Designing a nanobody against an aryl-sulfate sulfotransferase from Undibacter mobilis

Target sequence: MNSAITKRSVLINGHKTSISLEDMFWHALKDIAAVQRVSATALLVQINQTRGATNLSSAVRQFVMAYYINLVSDLRKSLTPGARAA

Starting nanobody, numbered sequentially rather than by an antibody scheme: QVQLQESGGGLVQAGGSLRLSCAASGYTISSFYKGWYRQAPGKEREFVAAILGEVVYVYADSVKGRFTISRDNAKNTVYLQMNSLKPEDTAVYYCAAFRYPSSLNSYWGQGTQVTVSS

Predicted complex (target, then binder):
């Protein structure tokens, strides 16, 4: 896993744009997309639509961090197969 | 159909080590997050460790530095190396495969007993 920032070309809504991400964040984005059963491009489109004033690379890092924070919180709850929600 | 089978449990003295294995069948291990949970008598099932992709590994505070989760994708198997075992680690250990949110998208093994004597 390369810790240096890598510039990548991606296609968002028919337009090529550039993102600069460490391999860690790029691979995390692809892992999230795979488990959600969507393409990495589809996930980038979603992030781009909600980023507001944040540049795309920063928005991706923030998305990845927030995703794993929420996932870890979910995992730390007790889980029982077949437990009724009420 | 995802099926998970744990192995490697047993009786061990405090300070000892065990390695648990979880063999998965039904589809590739990479399409799910993988983890270990445990349940002691009279307690709720609690999180132990998880692999959340290539780059994210998470541990419960009570096991950090003593337990290591790992995987072998070629064997479709997840491992939990448990070192410096304490009586408080006594529980049935369950392998889990899940997506987010895990309450709606999880598969579980039958469990393997780990007993740590003082």
């Amino acid at each position: 896993m390369n810790s240096a920032i890598t510039k990548r070309s991606v296609l968002i809504n028919g337009h090529k744009t550039s993102i600069s991400l460490e391999d860690m964040f790029w691979h995390a984005l692809k892992d999230i997309a795979a488990v959600q059963r969507v393409s990495a491009t589809a996930l980038l489109v979603q992030i781009n639509q909600t980023r507001g004033a944040t540049n795309l690379s920063s928005a991706v890092r923030q998305f990845v961090m927030a995703y794993y924070i929420n996932l870890v919180s979910d995992l730390r709850k007790s889980l029982t197969p077949g437990a009724r929600a009420a | 159909q995802v099926q998970l089978q744990e192995s490697g449990g047993g009786l061990v003295q405090a300070g000892g080590s065990l390695r648990l294995s979880c063999a998965a069948s039904g589809y590739t291990i990479s399409s799910f997050y993988k983890g270990w949970y445990r349940q002691a008598p009279g307690k709720e099932r609690e999180f132990v460790a998880a692999i959340l992709g290539e780059v994210v590994y998470v541990y419960a505070d009570s096991v950090k530095g003593r337990f290591t989760i790992s995987r072998d994708n070629a064997k479709n198997t997840v491992y939990l190396q448990m070192n410096s075992l304490k009586p408080e680690d006594t529980a049935v250990y369950y392998c889990a495969a899940f997506r987010y949110p895990s309450s709606l998208n999880s598969y579980w093994g039958q469990g393997t007993q780990v007993t740590v004597s003082s």

All structures and outcomes here are computed predictions, and none has been tested by experiment.

1. In the binder, V56 of CDR2 rests against target Y68, while S103 of CDR3 has no steady contact. Would V56E/S103M be predicted to hold the target more firmly than the parent, meaning the best design so far? Result: No, far less firmly, and the parent stays. The variant has no reliable placement on the target. A charge beside the aromatic ring may be costly, though the two replacements cannot be separated.

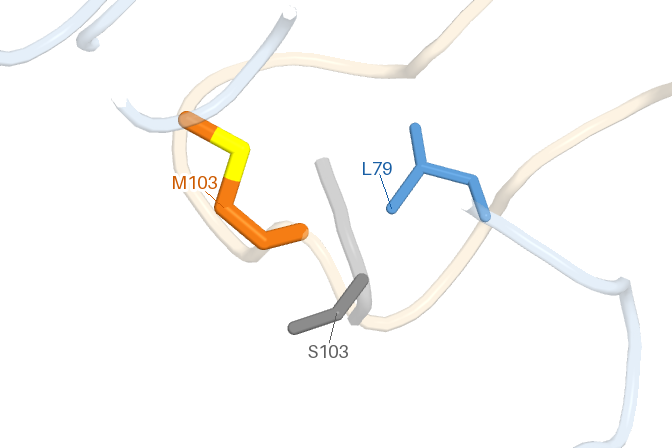
S103M near target L79, with the variant laid onto the parent's pose, the old side chain gray, the new one orange and the target blue. Throughout, dashed lines are the polar contacts of just the one model drawn; only those that persist from model to model count as bonds in the text.

2. L52 in CDR2 lies against target Y68, L71 and L75, and its backbone hydrogen-bonds to Y68. Does L52F, together with S103I at the free CDR3 position, push predicted affinity up or down? Result: Down, so the parent stays. No dependable pose emerges. Leucine may fit this hydrophobic patch better than a rigid ring does, but S103I could also be responsible.

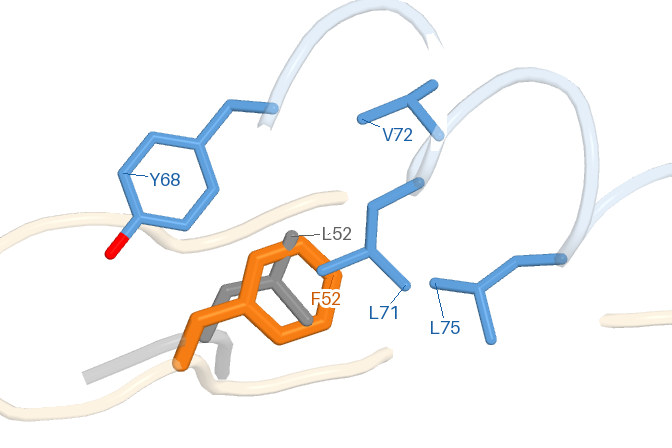
L52F with target Y68, L71, V72 and L75.

3. In CDR2, V56 touches target Y68 and Y59 only grazes target R76. What happens to predicted affinity with V56F/Y59E? Result: It holds about steady, and neither replacement is kept. F56 still meets Y68, E59 hardly reaches R76, and binder V55 loses target M1. Position 56 seems to tolerate a larger hydrophobic group.

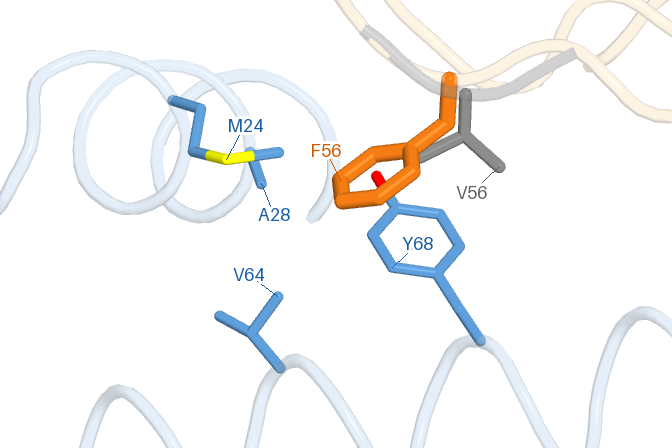
V56F with target M24, A28, V64 and Y68.

4. In CDR3, P101 brushes target D74 and S106 has no lasting contact. How does predicted affinity change with P101S/S106R? Result: It rises, and this variant becomes the parent. R106 hydrogen-bonds to the backbone of target D74 and lies against L79, while S101 skims target Q36. Binder Y100 gains hydrogen bonds to target Y67 and D74, and binder L104 meets D74, although S102 and W108 lose contacts. Arginine's reach and a loop freed of proline may both help.

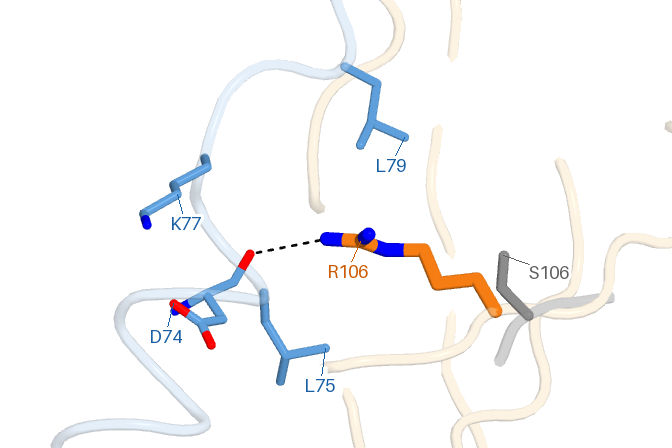
S106R with target D74, L75, K77 and L79.

5. L52 sits on target Y68, L71 and L75. R99 in CDR3 touches target V35 and hydrogen-bonds to its backbone, near the like charge of target R37. If only variants predicted to bind better are worth making, does L52V/R99L qualify? Result: It does not; predicted binding falls sharply, and the parent stays. The model cannot place the variant with confidence. Valine may be too short for the patch, though R99L changes alongside it.

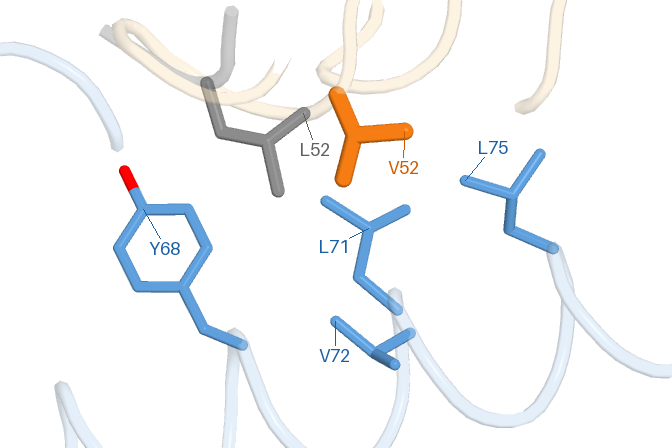
L52V with target Y68, L71, V72 and L75.

6. What would you expect R99A alone, which removes that arginine from beside target V35 and R37, to do to binding strength? Result: Probably little; the prediction is about level, and the parent stays. A99 has no steady contact. Binder T28 gains a hydrogen bond to target R37, while binder Y100 loses its bond to target Y67. The arginine seems dispensable, which points toward L52V, or the introduced L99, as the trouble in step 5.

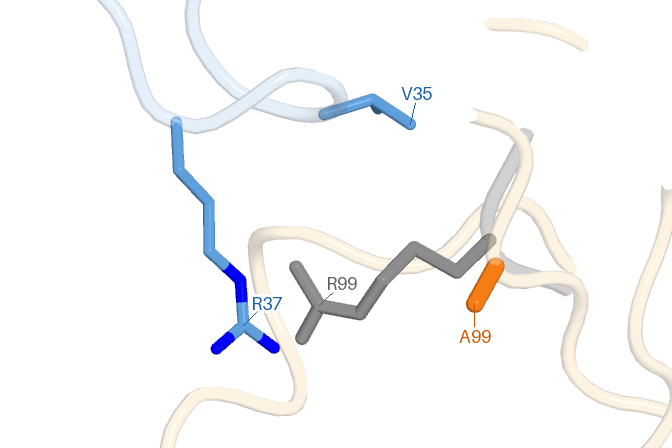
R99A with target V35 and R37.

7. Y33 in CDR1 touches target V35 and L71 and hydrogen-bonds to Y67. G53 in CDR2 grazes target D31, and R106 holds the target's D74 backbone and L79. Would Y33W/G53S/R106Q give a firmer predicted hold? Result: No, a weaker one, and the parent stays. W33 keeps the old contacts and adds D31, S53 touches little, and Q106 bonds to target S78 instead. Binder E54 loses its backbone bond to D31. Crowding near D31 or the loss of arginine could outweigh the added contact.

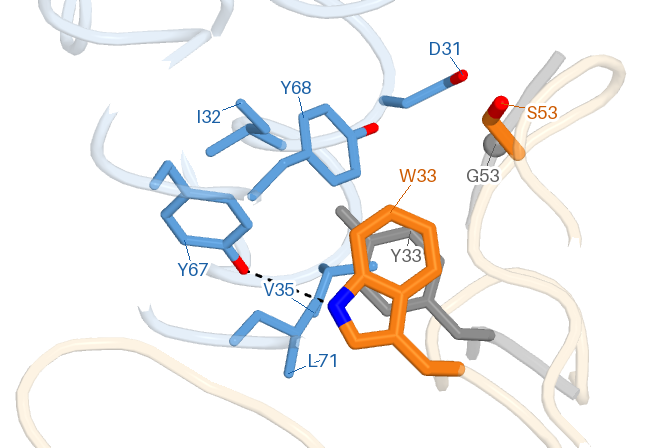
Y33W/G53S with target D31, I32, V35, Y67, Y68 and L71.

8. In CDR2, E54 contacts target H27 and bonds through its backbone to target D31, while V55 scarcely reaches target M24. Does E54S/V55F move predicted affinity up or down? Result: Up, and both replacements enter the parent. S54 keeps the backbone bond and adds a side-chain hydrogen bond to D31, and F55 settles against target M1 and H27. Removing a negative charge near aspartate and covering more surface with a ring are both plausible gains.

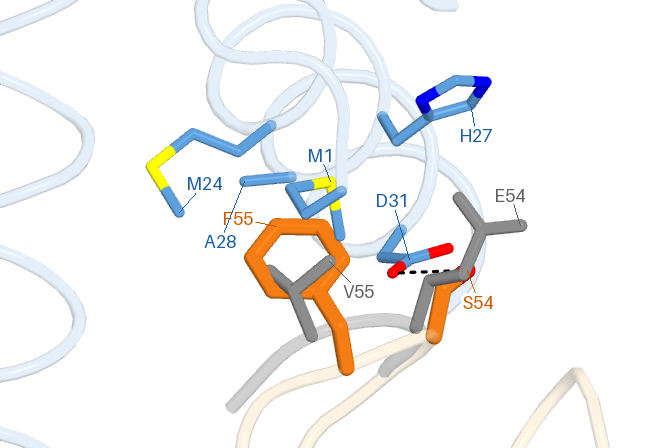
E54S/V55F with target M1, M24, H27, A28 and D31.

9. Y33 nestles against target V35, Y67 and L71, with a hydrogen bond to Y67. What happens to predicted affinity when Y33H is introduced? Result: It rises, and H33 is carried forward. Histidine keeps the same contacts, so these alone do not explain the gain. The smaller ring may let CDR3 resettle: binder S101 now bonds to target D74 and binder R99 to the target's A34 backbone, while Y100 loses target Y67 and N70.

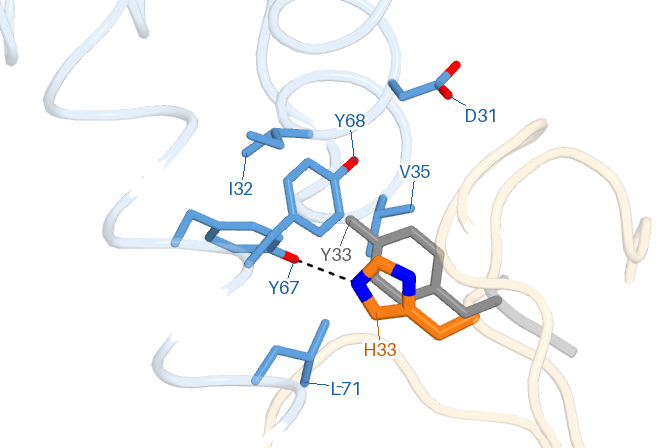
Y33H with target D31, I32, V35, Y67, Y68 and L71.

10. Y59 grazes target R76, F98 in CDR3 leans on target L75, and R106 now only brushes target D74, L75 and L79. How does predicted affinity respond to Y59R/F98W/R106Y? Result: It falls, and the parent stays. W98 still meets L75, Y106 hardly does, and R59 finds no steady partner. The binder's framework Y37 loses its hydrogen bond to the L75 backbone, perhaps because bulkier rings disturb the fit there.

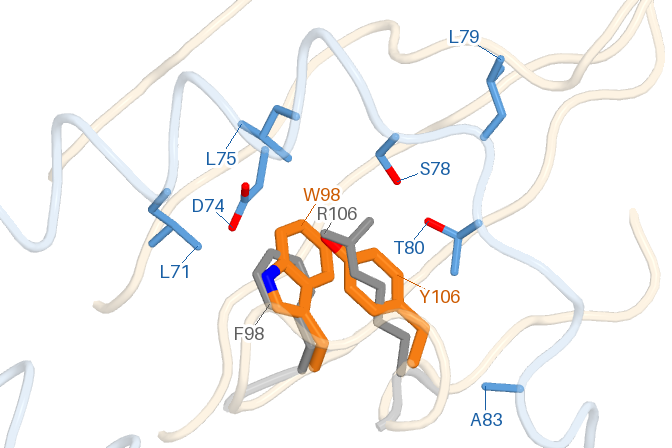
F98W/R106Y with target L71, D74, L75, S78, L79, T80 and A83.

11. S31 in CDR1 lightly touches target A34 and V35. Does S31F qualify as a predicted improvement? Result: It does not; predicted binding is flat, and the parent stays. F31 rests on A34, but binder R99 loses its bond to that residue's backbone. The gain and the loss may cancel.

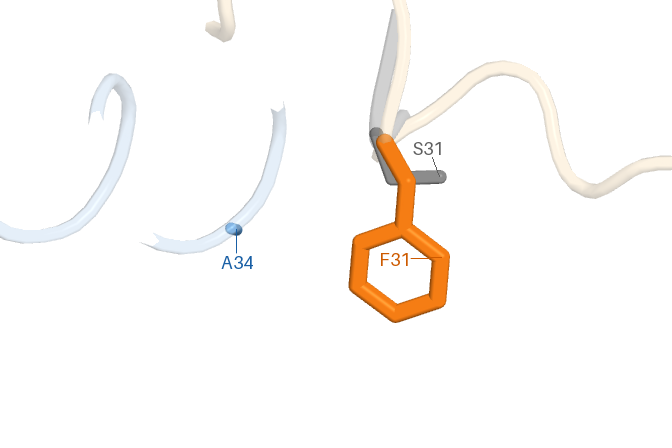
S31F with target A34.

12. H33 touches target V35, Y67 and L71 and hydrogen-bonds to Y67. What would you expect H33M to do to binding strength? Result: Probably little; the prediction hardly moves, and H33 stays. M33 keeps V35 and L71 but gives up Y67, which binder Y100 now touches. The hydrogen bond appears replaceable, and a side chain less bulky than tyrosine may matter more.

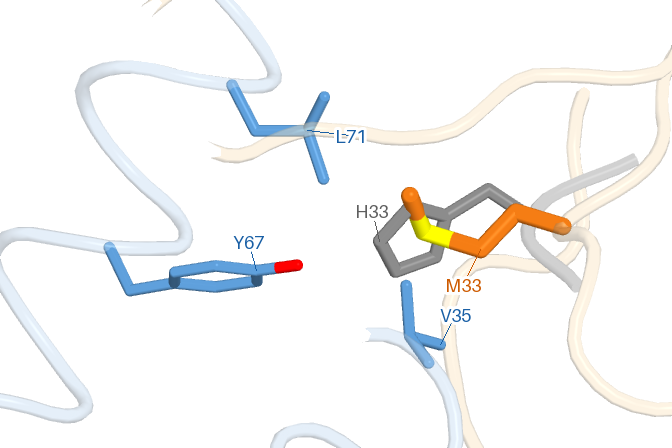
H33M with target V35, Y67 and L71.

13. L52 covers target Y68, L71 and L75, and F55 covers target M24, H27 and A28. R99 touches target V35 and R37 and bonds to the A34 and V35 backbone. Would L52M/F55V/R99Y be predicted to hold on more firmly? Result: No, much less firmly, and the parent stays. M52 keeps leucine's partners, but V55 reaches only target M1 and Y99 barely meets V35. Losing the ring at 55 is a likely contributor, though it is not isolated.

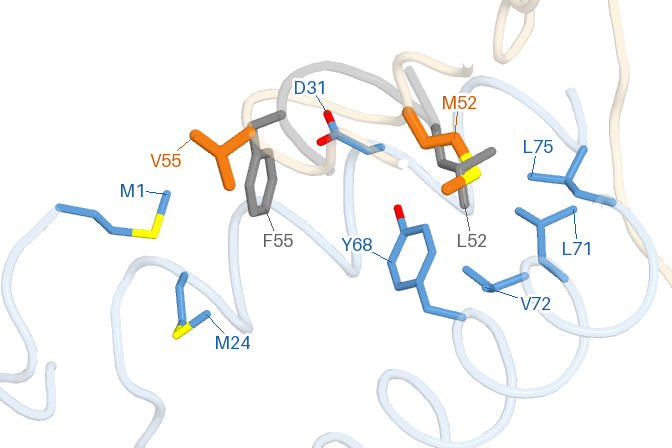
L52M/F55V with target M1, M24, D31, Y68, L71, V72 and L75.

14. S31 grazes target A34 and V35, V56 touches target Y68, and N105 in CDR3 has no steady contact. Does S31F/V56I/N105I send predicted affinity up or down? Result: Up, and all three enter the parent. F31 rests on A34, I56 stays on Y68, and I105 has no steady partner. Binder Y100 regains target Y67 and N70, while R99 loses its backbone partners. Since S31F alone is neutral, the gain probably depends on one or both isoleucines, perhaps through a snugger fit or a change in loop shape.

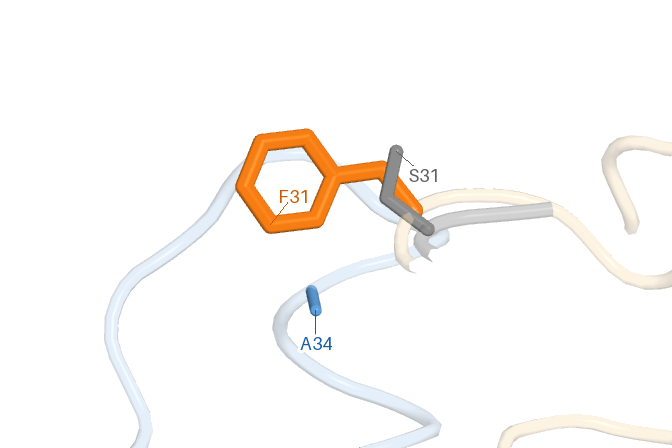
S31F with target A34.

15. F31 lies on target A34, and G53 just brushes target D31. What happens to predicted affinity with F31M/G53N? Result: It drops steeply, and the parent stays. M31 shifts to target R37, while N53 touches target D31 and V35 and bonds to the D31 backbone. These new contacts do not explain the fall; strain from replacing glycine might.

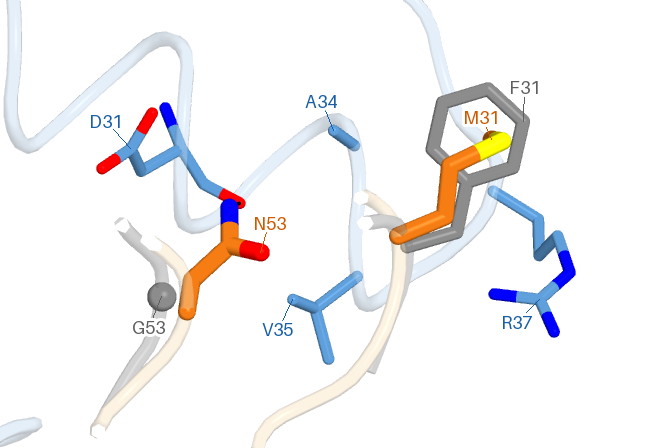
F31M/G53N with target D31, A34, V35 and R37.

16. S102 in CDR3 has no stable contact in the parent. How does predicted affinity change with S102G? Result: It holds steady, and S102 stays. G102 also has no steady partner, and binder Y100 adds contact with target D74. This side chain seems to contribute little.

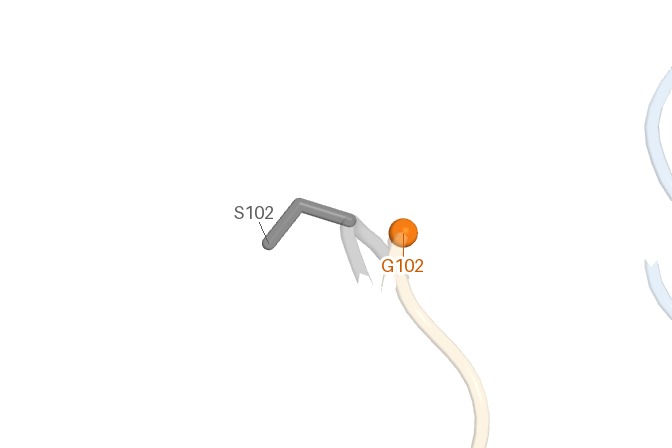
S102G, with no target residue close enough to be drawn.

17. G53 sits at the edge of target D31. Does G53N by itself qualify as a predicted improvement? Result: It does not; predicted binding falls sharply, and G53 stays. N53 makes no steady contact, binder L52 loses target L75, and binder S54 loses its backbone bond to D31. This replacement could account for step 15 as well. Glycine probably allows a turn or a close approach that a side chain disrupts.

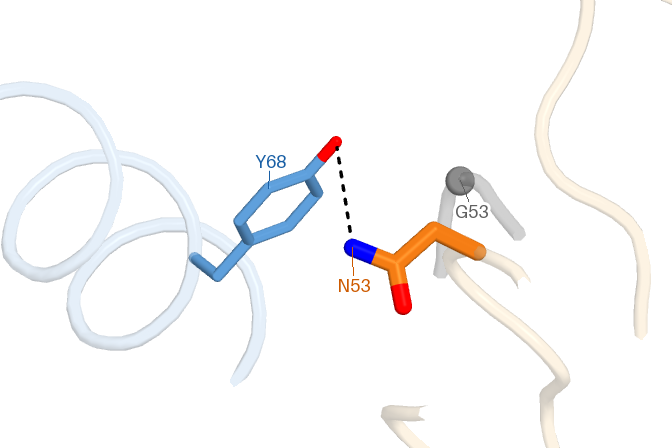
G53N near target Y68, with the parent laid onto the variant's pose.

18. L52 contacts target Y68, L71 and L75, while L104 in CDR3 contacts target D74 and L75. What would you expect L52V/L104R to do to binding strength? Result: The prediction is much weaker binding, and the parent stays. As in step 5, a variant with V52 has no trustworthy pose. Both replacements remove a leucine from beside L75, so either could undermine the hydrophobic contact.

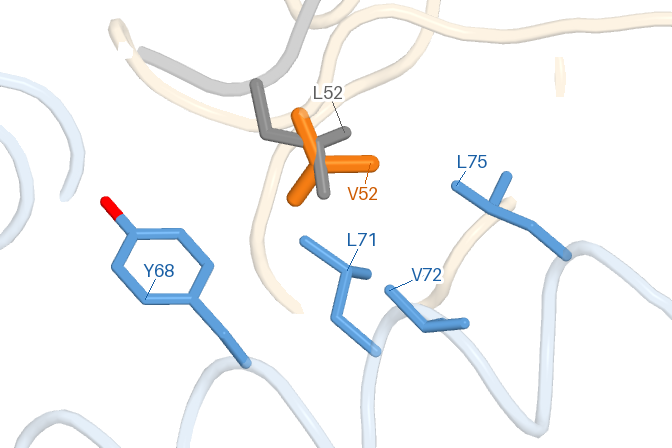
L52V with target Y68, L71, V72 and L75.

19. F32 in CDR1 grazes target V35 and R37, V58 in CDR2 touches target V72, and Y107 in CDR3 touches target A86. Would F32Q/V58Y/Y107M give a firmer predicted hold? Result: No, a far weaker one, and the parent stays. Y58 keeps V72 and adds a hydrogen bond to target R76, M107 keeps A86, and Q32 touches little. Binder F47 loses R76, however, and H33 loses V35. The larger Y58 may displace F47, or Q32 may unsettle CDR1.

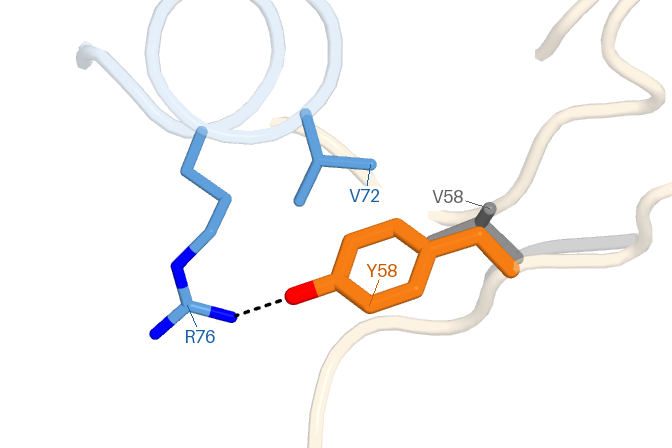
V58Y with target V72 and R76.

The best design comes from step 14 and carries S31F/Y33H/E54S/V55F/V56I/P101S/N105I/S106R. It is predicted to bind far better than the start, with a confidently modelled interface.

Final sequence: QVQLQESGGGLVQAGGSLRLSCAASGYTISFFHKGWYRQAPGKEREFVAAILGSFIYVYADSVKGRFTISRDNAKNTVYLQMNSLKPEDTAVYYCAAFRYSSSLIRYWGQGTQVTVSS

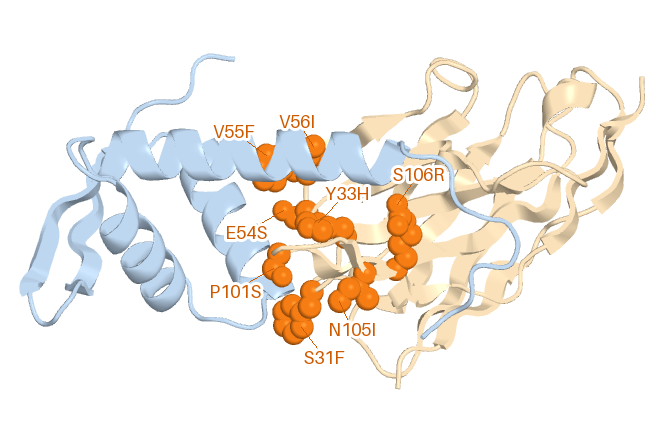
The whole final complex, with the target pale blue, the binder pale orange and the side chains that differ from the start as orange spheres.

The predictions favor hydrophobic cover for the target helix bearing Y68, L71, V72 and L75, supplied by binder L52, I56, V58, F47, F98 and L104. Every variant replacing L52 fares worse, though that replacement is never made alone. Against target V35 and L71, position 33 favors histidine, with methionine about as good.

Around target D31, the predictions favor glycine at binder position 53 and a small, uncharged hydrogen-bonding serine at 54, paired with a phenylalanine at 55 over target M24, H27 and A28. Near target D74 and L79, they favor a long arginine at 106, introduced together with S101. Binder Y100 bonds to target Y67 and D74, and framework Y37, E44, R45 and W108 hold the stretch around target L79. The side chains at binder positions 99 and 102 can be trimmed with little predicted effect.

The clearest thing to avoid is asparagine at 53. Charges at 56 or 104, a shorter side chain at 52, and loss of F55 or R106 are also suspect, though that evidence comes from combined replacements.